# Shaping an antibody against the MerR-type domain of HI_0293

A phenylalanine on a loop between two helices marks this site on HI_0293, a probable heavy metal-dependent transcriptional regulator from Haemophilus influenzae. The target is its MerR-type helix-turn-helix domain, and the binder is an antibody Fv. All structures and outcomes here come from computation, not from experiment.

Target sequence: MNISEAAKLVGLSTKQIRDYEKMGLIKPAVRSLSGYRNYGESDLERLHFIRHSRNVGFSLHQIAQLLAL

Starting design: VH: QVQLVQSGAEVKKPGSSVKVSCKASGGTFSNYLLSWVRQAPGQGLEYLGYILPLFGMARYNQKFKGRVTITADKSTSTAYMELSSLRSEDTAVYYCARFPLILDDDNYPDYWGQGTMVTVSS VL: DVVMTQSPLSLPVTLGQPASISCRSSQSLVDSYGLTNLYWFQQRPGQSPRRLIYKVSNRDSGVPDRFSGSGSGTDFTLKISRVEAEDVGVYYCMQMLQAPITFGQGTKLEIK

The predicted pose of the binder on its target:
């Protein structure tokens, strides 16, 4: 699914998803043949975790530590 | 004050499974990893995995290739570690431990259970 | 896996003398936020481990000031300025930079 669909599904903005990619919280998205970002199930699970952790008060640094473990 | 109390010692045969419990009391569940660490007799510490009780999310050391399952029951404040397909080299003391997520200003102590001896023998 | 290598593995020390334990990691333990994810634990005989030092050099509450940690990148040291009888036990370094979390082999400190 594309970035707009992923954002809607996980309850994030497309800007947030791009920011998390720049920060290394998620891997760079696989690109479609037309060059658009493509998100799979593992990407969505990771985005759901980031959103939920932020909602309960974890900092992005704490989330980065958790994702590395 | 936080206390972690583990279930009692177990003697198991190769190929079976063991499930160790870790009951937490006297604290809250926020901002920590509930970890499982083992120590074979006379040997060092080895990390198995963790659960974040707030989220119910668990992560595992890949060395165990899905033999380890870590769960938590919030209603009883109890975490569980199950190790399947037991081998003699799994003989160890198994600890649960609460490791805080340490960032710049965090200075929360760790807490450890008393350990559970699991002996795997024919 | 990040390999943590301690030396010495056995450390007999005269009471009241200093002790020094080395820990070396197979890669830098510095994260993208500039923090170094290196920790020291003590395990007294017959007891569960306890953390002494977090993030290289920060003593946990209740840890005597005779314990100090130092180092950077891949090379770290735990020092005890004056060894006391209660310091007998096994000391472990641990990295918490990336999965799997790994410990050093341990250093057994004994009074000779």
């Amino acid at each position: 699914m594309n970035i707009s669909e992923a954002a809607k599904l996980v309850g994030l903005s497309t800007k947030q998803i791009r920011d998390y990619e720049k920060m290394g919280l998620i891997k760079p998205a696989v690109r479609s043949l037309s060059g658009y970002r493509n998100y799979g199930e593992s990407d969505l699970e990771r985005l759901h975790f980031i959103r939920h952790s932020r909602n309960v008060g974890f900092s992005l640094h704490q989330i980065a530590q958790l994702l590395a473990l | 004050q936080v206390q972690l109390v583990q279930s009692g010692a177990e003697v198991k045969k190769p190929g079976s499974s063991v499930k160790v419990s870790c009951k937490a009391s006297g604290g809250t569940f926020s901002n920590y990893l509930l970890s499982w660490v083992r120590q074979a007799p006379g040997q060092g510490l080895e990390y198995l995995g963790y659960i974040l009780p707030l989220f119910g999310m668990a992560r595992y050391n890949q060395k165990f290739k899905g033999r380890v399952t870590i769960t938590a029951d919030k209603s009883t404040s109890t975490a569980y570690m199950e190790l399947s397909s037991l081998r003699s080299e799994d003989t160890a003391v198994y600890y649960c431990a609460r490791f805080p997520l340490i960032l710049d200003d965090d200075n929360y102590p760790d807490y450890w259970g008393q350990g559970t001896m699991v002996t795997v023998s024919s | 896996d990040v390999v943590m290598t301690q030396s010495p593995l056995s450390l007999p020390v005269t009471l009241g003398q200093p002790a020094s334990i080395s820990c070396r990691s197979s890669q830098s333990l510095v994260d993208s936020y500039g923090l170094t994810n290196l920790y020291w634990f003590q395990q007294r005989p017959g007891q569960s481990p306890r953390r002494l030092i977090y993030k290289v050099s920060n003593r946990d509450s209740g840890v005597p000031d005779r314990f100090s940690g130092s180092g950077s990148g891949t090379d770290f040291t735990l020092k005890i300025s004056r060894v006391e009888a209660e310091d007998v036990g096994v000391y472990y370094c641990m990295q918490m930079l990336q999965a799997p979390i790994t410990f050093g082999q341990g250093t057994k400190l004994e009074i000779k």

Numbering is sequential along each chain. Binder residues carry HC (heavy chain) or LC (light chain), and unprefixed residues belong to the target.

The heavy chain covers that phenylalanine, Phe58, along with Phe49, Val56 and Leu66. The light chain meets His61, Gln65, Ala68 and Leu69. Each trial is made on and compared with the template, the best design so far, which is initially the starting design.

## The hydrophobic patch and its edges

Trial 1 combines HC Phe55Lys, HC Arg59Ala and LC Leu35Ala. In CDR-H2, the phenylalanine lies against Phe49, His52, Ser53, Val56 and Phe58, and the arginine hydrogen-bonds to the Leu67 backbone. The CDR-L1 leucine touches His61. The prediction is a worse binder, so the template stays. No reliable pose emerges, but a charge in a largely hydrophobic patch is one plausible cost.

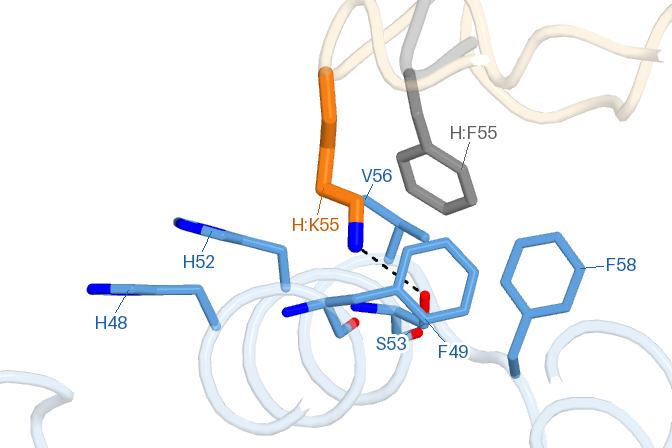
HC Phe55Lys near Phe49, His52, Val56 and Phe58, with the old side chain gray, the new one orange and target residues blue. Here and below, any dashes link polar atoms that lie close in one sampled model; the description keeps to bonds found in a majority of the models.

Trial 2 makes HC Asp104Asn at a CDR-H3 position with no lasting target contact. With this variant, the antibody is predicted to bind as before, and the template is kept. The asparagine finds no partner either, and CDR-H2 loses some packing on Leu66 and Phe58. The charge appears to matter little here.

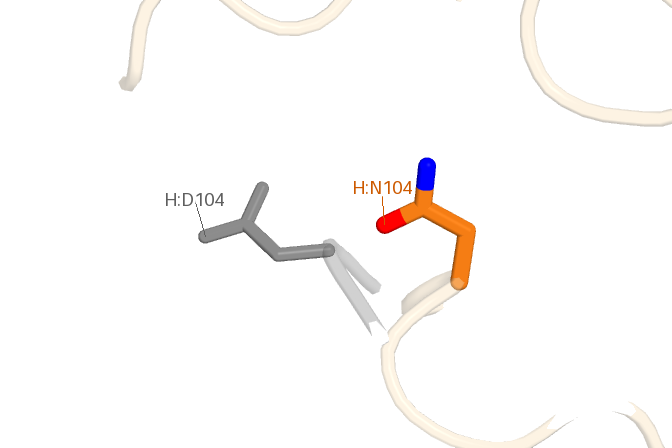
HC Asp104Asn, with no target residue close enough to draw.

Trial 3 makes HC Ile102Asn in CDR-H3, where the isoleucine grazes Gln65. If it is applied, binding is expected to stay flat, so it is set aside. The asparagine brushes Gln62. Elsewhere, new contacts form with Leu66 and Gln62 while HC Phe55 lets go of Val56, shifts that may cancel out.

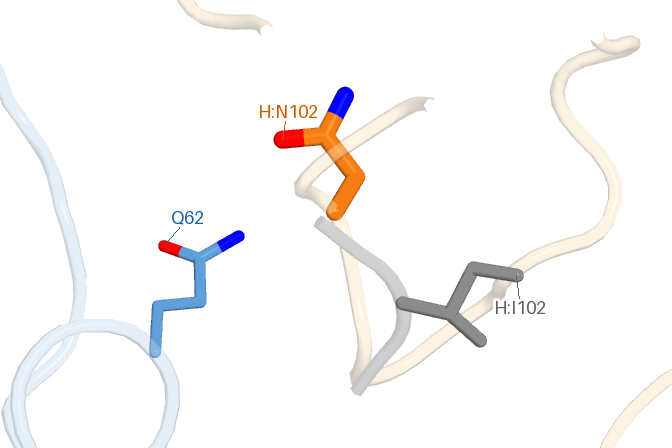
HC Ile102Asn beside Gln62, with the old binder laid onto the new pose.

Trial 4 joins HC Leu54Glu, HC Leu101Trp and LC Ala99Met. HC Leu54 rests on Val56, and HC Leu101 on Phe58 and Leu66. The alanine, in CDR-L3, touches Leu69 and shares a backbone hydrogen bond with Ala68. The change is computed to be about neutral and is not kept. The pose is too uncertain to explain why such different side chains are tolerated.

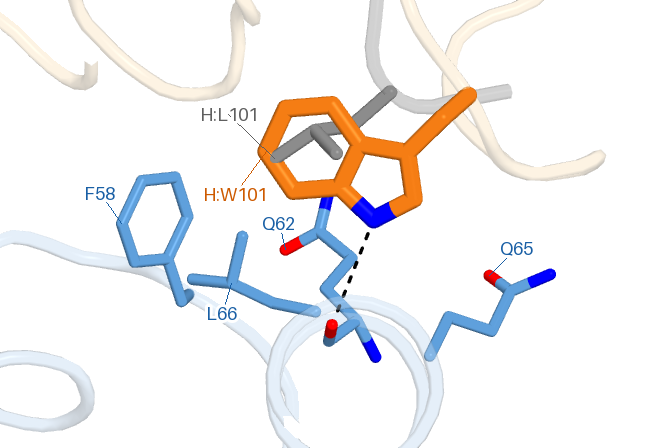
HC Leu101Trp among Phe58, Gln62, Gln65 and Leu66.

Trial 5 makes HC Leu52Ile in CDR-H2, where the leucine nestles against Phe49 and Leu66. Once isoleucine is in place, the antibody is predicted to bind more loosely, so leucine stays. The new contacts are unresolved. Because the two residues are isomers, shape is the likely cause: isoleucine branches nearer the backbone and may fit less well.

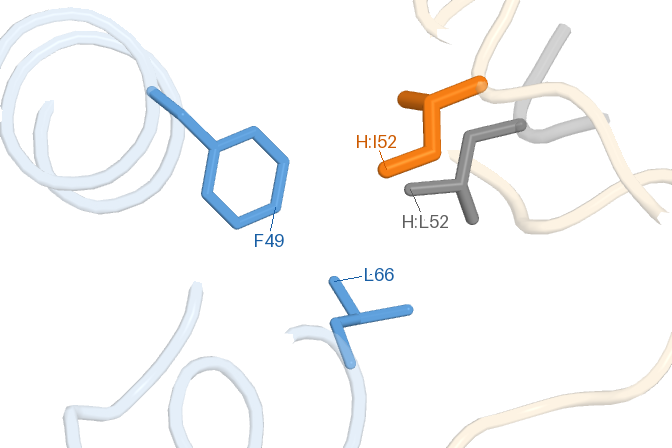
HC Leu52Ile beside Phe49 and Leu66.

## The CDR3 loops and their neighbors

Trial 6 makes HC Leu101Phe, replacing the CDR-H3 leucine that contacts Phe58 and Leu66. Predicted binding stays flat, and the template stands. The ring cannot be placed with confidence, but an aromatic partner for Phe58 seems to offer no advantage here.

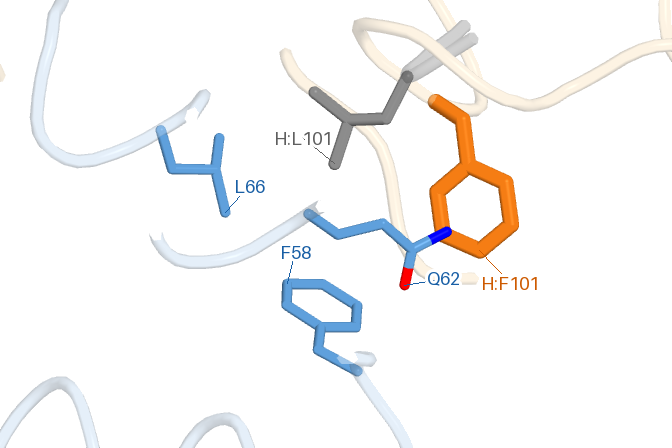
HC Leu101Phe near Phe58, Gln62 and Leu66.

Trial 7 makes LC Leu97Ile in CDR-L3, where the leucine skims Ala68 and Leu69. It is modelled as a neutral change and left behind. The isoleucine skims only Ala68, while the heavy chain adds contacts with Gln62 and Gln65. Branching probably matters less at this loose edge than at HC position 52.

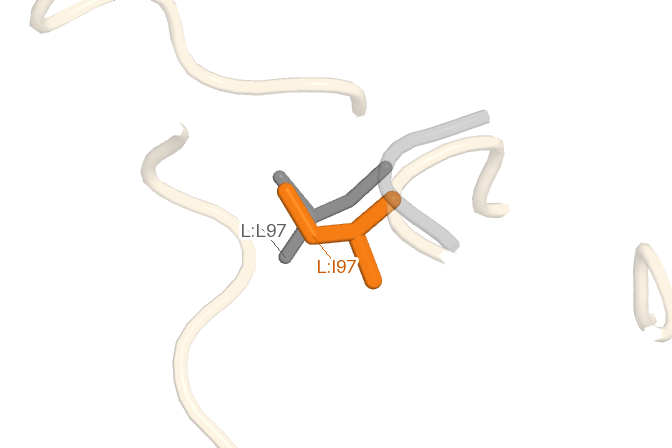
LC Leu97Ile, with no target residue near enough to show.

Trial 8 pairs HC Met57Leu with HC Leu101Thr. The CDR-H2 methionine leans on Phe49, and the original leucine on Phe58 and Leu66. The variant is expected to bind as before and is not adopted. HC Leu57 still reaches Phe49, but the threonine merely grazes Gln65. HC Leu52 leaves Phe49 and Leu66 for Phe58, which HC Leu103 now touches too, so neighbors may compensate for the smaller side chain.

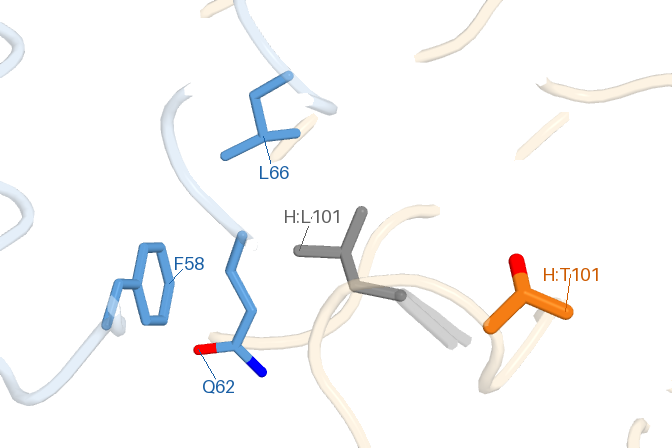
HC Leu101Thr with Phe58, Gln62 and Leu66.

Trial 9 combines HC Tyr50Ile, HC Leu101Tyr and LC Tyr33Leu. HC Tyr50 hydrogen-bonds to the Leu66 backbone and lies against Leu69, HC Leu101 meets Phe58 and Leu66, and LC Tyr33 rests on His61. If these are applied, predicted binding goes down, and the template remains. There is no dependable pose. Since HC position 101 tolerates other aromatic residues, losing one or both original tyrosines is the likelier cause.

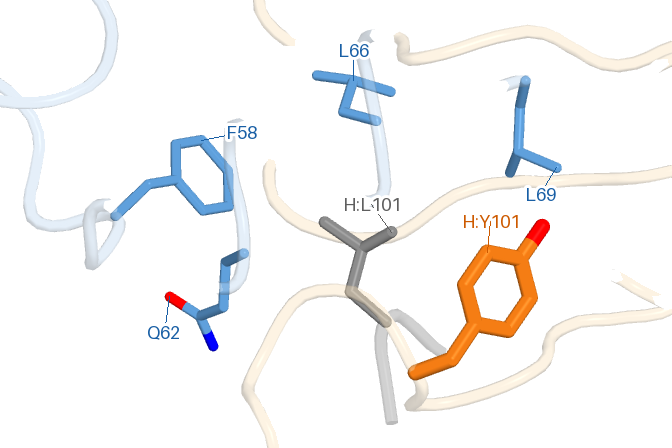
HC Leu101Tyr among Phe58, Gln62, Leu66 and Leu69.

Trial 10 couples HC Leu101Phe, at the contact with Phe58 and Leu66, to HC Asp106Arg, where the CDR-H3 aspartate has no stable target partner. The prediction is a neutral change, and neither is kept. The pose is uncertain, but as the phenylalanine alone is also neutral, the charge reversal probably does little.

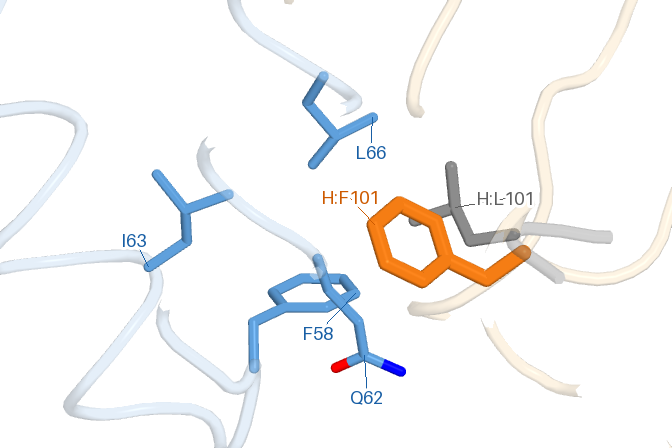
HC Leu101Phe beside Phe58, Gln62, Ile63 and Leu66.

Trial 11 makes HC Ile102Tyr and HC Asp106Thr. The isoleucine just reaches Gln65, and the aspartate has no steady hold on the target. With both in place, modelled binding is much as before, so the template is unchanged. The contacts are unresolved, though this stretch of CDR-H3 appears permissive.

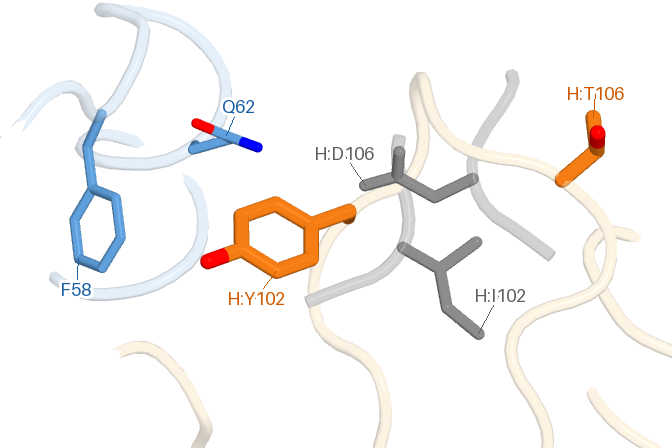
HC Ile102Tyr and HC Asp106Thr with Phe58 and Gln62.

## His61 and the surrounding surface

Trial 12 brings together HC Phe55Lys, LC Asp31Leu and LC Tyr33Asn. The phenylalanine spans the patch from Phe49 to Phe58. In CDR-L1, the aspartate hydrogen-bonds to His61 and the tyrosine lies against it. With these mutations, binding is predicted to fall, and they are dropped. No trustworthy pose results. Both trials containing HC Phe55Lys fare worse, which casts suspicion on it, although losing the partners of His61 could also contribute.

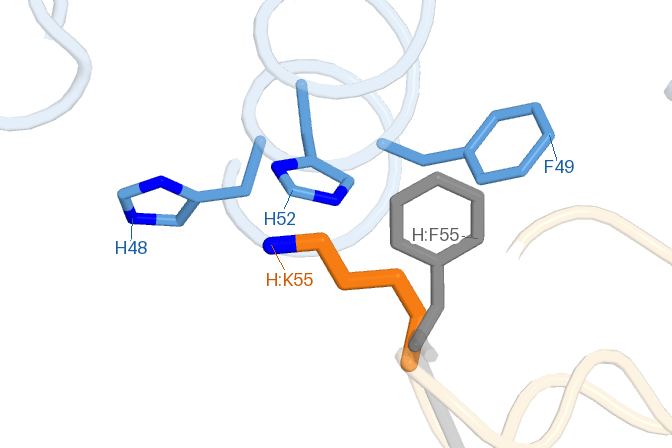
HC Phe55Lys near His48, Phe49 and His52, with the old binder laid onto the new pose.

Trial 13 makes LC Ser32Ile and LC Tyr33Phe in CDR-L1. The serine has no persistent target contact, and the tyrosine touches His61. The prediction is a far better binder, which becomes the template. The isoleucine settles against Gly24 and Ala64, while the phenylalanine keeps His61 and adds Met23 and Leu60. The heavy chain gains packing on Phe58 and His61, though HC Leu52 leaves Phe49 and HC Arg59 loses its bond to Leu67.

Replacing hydroxyl-bearing side chains with nonpolar ones probably lets the loop cover another hydrophobic surface without the cost of burying polar groups. Neither mutation is tested alone, so the credit belongs to the pair.

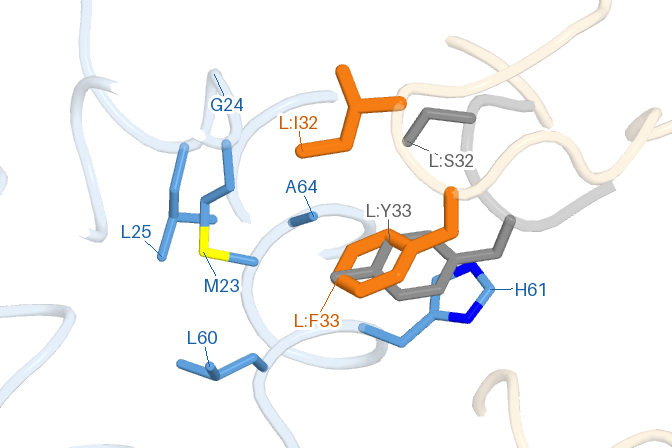
LC Ser32Ile and LC Tyr33Phe with Met23, Gly24, Leu60, His61 and Ala64.

Trial 14 makes LC Ala99Met alone, where the alanine contacts Leu69 and bonds to Ala68 through its backbone. The variant is predicted to bind as before, so alanine stays. Methionine preserves both interactions, while LC Phe33 gains Ala64 and LC Ile32 loses Gly24. The longer side chain finds no new partner, which may explain the result.

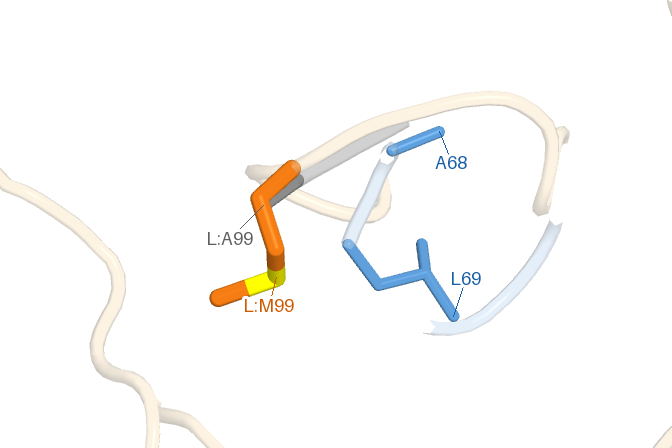
LC Ala99Met beside Ala68 and Leu69.

Trial 15 makes HC Leu103Gly, removing a CDR-H3 side chain that only brushes Gln62 in this template. If it is applied, predicted binding goes up slightly, and this variant becomes the template. The glycine makes no lasting contact. LC Phe33 picks up Ala64, and LC Asp31 loses its hydrogen bond to His61. These contacts do not clearly explain the gain, though a less bulky, more flexible loop may settle more easily.

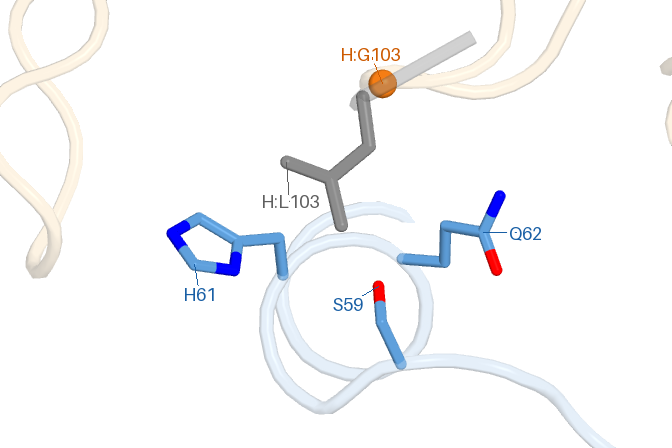
HC Leu103Gly near Ser59, His61 and Gln62.

Trial 16 pairs HC Asp104Asn with LC Ala99Met. The aspartate lacks a steady partner, and the alanine still meets Ala68 and Leu69. The computed change is neutral, and the template holds. The asparagine grazes Gln62, and the methionine keeps Leu69 but loses the Ala68 bond. HC Arg59 now hydrogen-bonds to the Leu69 backbone and LC Asp31 to His61, while LC Ile32 leaves Gly24. Gains and losses may balance.

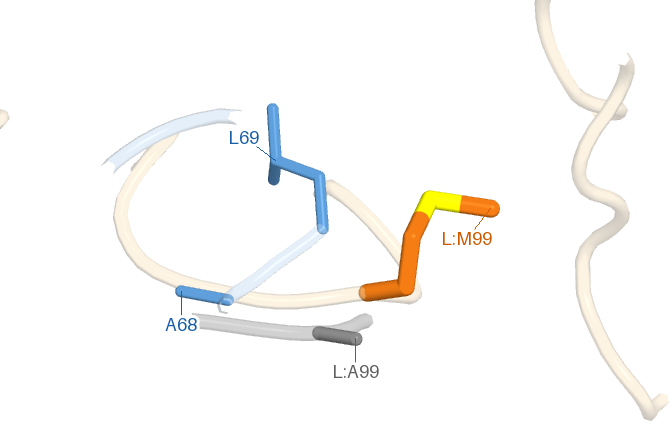
LC Ala99Met with Ala68 and Leu69.

Trial 17 combines HC Ser30Asn, LC Leu35Glu and LC Ala99Met. The CDR-H1 serine skims Phe58, the leucine rests on His61, and the alanine meets Ala68 and Leu69. With these in place, the antibody is predicted to bind more tightly, and the variant becomes the template. The asparagine has no stable contact, the glutamate lies against His61, and the methionine retains only Leu69. LC Asp31 both touches and hydrogen-bonds to His61, and HC Arg59 bonds to the Leu69 backbone.

Both hydrogen bonds also appear in trial 16 without benefit, and the methionine alone is neutral in trial 14. The glutamate is therefore a plausible contributor, since an acid suits a histidine that can donate hydrogen bonds or carry positive charge, but no variant isolates it.

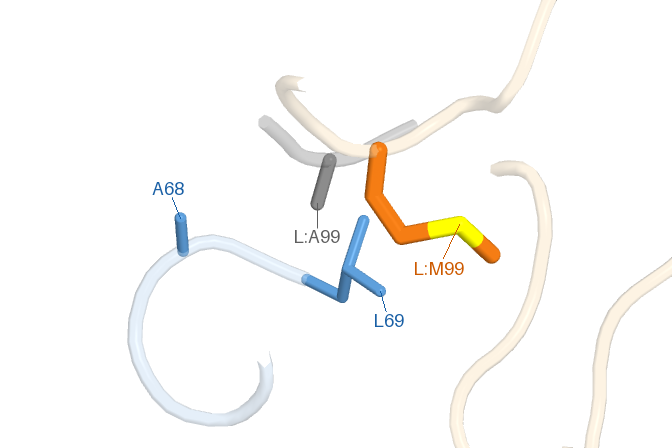
LC Ala99Met next to Ala68 and Leu69.

## The whole interface

The best design overall comes from trial 17 and is predicted to bind far better than the start. It carries HC Ser30Asn, HC Leu103Gly, LC Ser32Ile, LC Tyr33Phe, LC Leu35Glu and LC Ala99Met.

Final design: VH: QVQLVQSGAEVKKPGSSVKVSCKASGGTFNNYLLSWVRQAPGQGLEYLGYILPLFGMARYNQKFKGRVTITADKSTSTAYMELSSLRSEDTAVYYCARFPLIGDDDNYPDYWGQGTMVTVSS VL: DVVMTQSPLSLPVTLGQPASISCRSSQSLVDIFGETNLYWFQQRPGQSPRRLIYKVSNRDSGVPDRFSGSGSGTDFTLKISRVEAEDVGVYYCMQMLQMPITFGQGTKLEIK

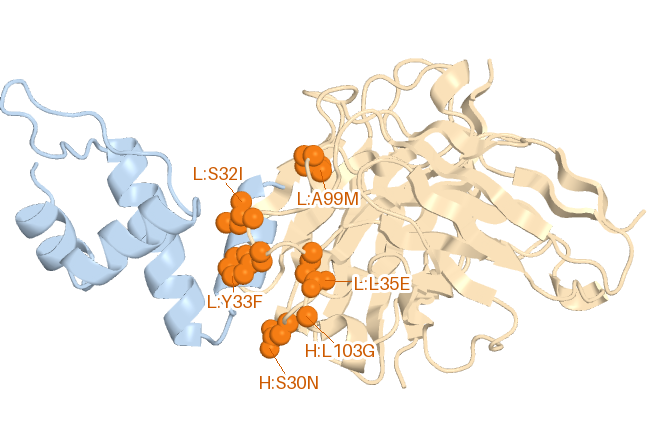
The final complex, with the target pale blue, the binder pale orange and side chains that differ from the start as orange spheres.

The predictions favor nonpolar cover on two surfaces. HC Leu52 and HC Phe55, helped by their neighbors, cover the patch of Phe49, Val56, Phe58 and Leu66. An isoleucine and a phenylalanine at LC positions 32 and 33 cover Met23, Gly24, Leu60 and Ala64, and together bring the largest predicted gain. His61 appears to suit that aromatic ring along with acids at LC positions 31 and 35.

CDR-H3 is more forgiving: larger residues at HC positions 101 and 102 show no benefit, and glycine is slightly favored at HC position 103. The predictions argue against isoleucine at HC position 52. Less certainly, because these mutations come only in groups, they also disfavor lysine at HC position 55 and the loss of the aromatic ring at HC position 50 or LC position 33.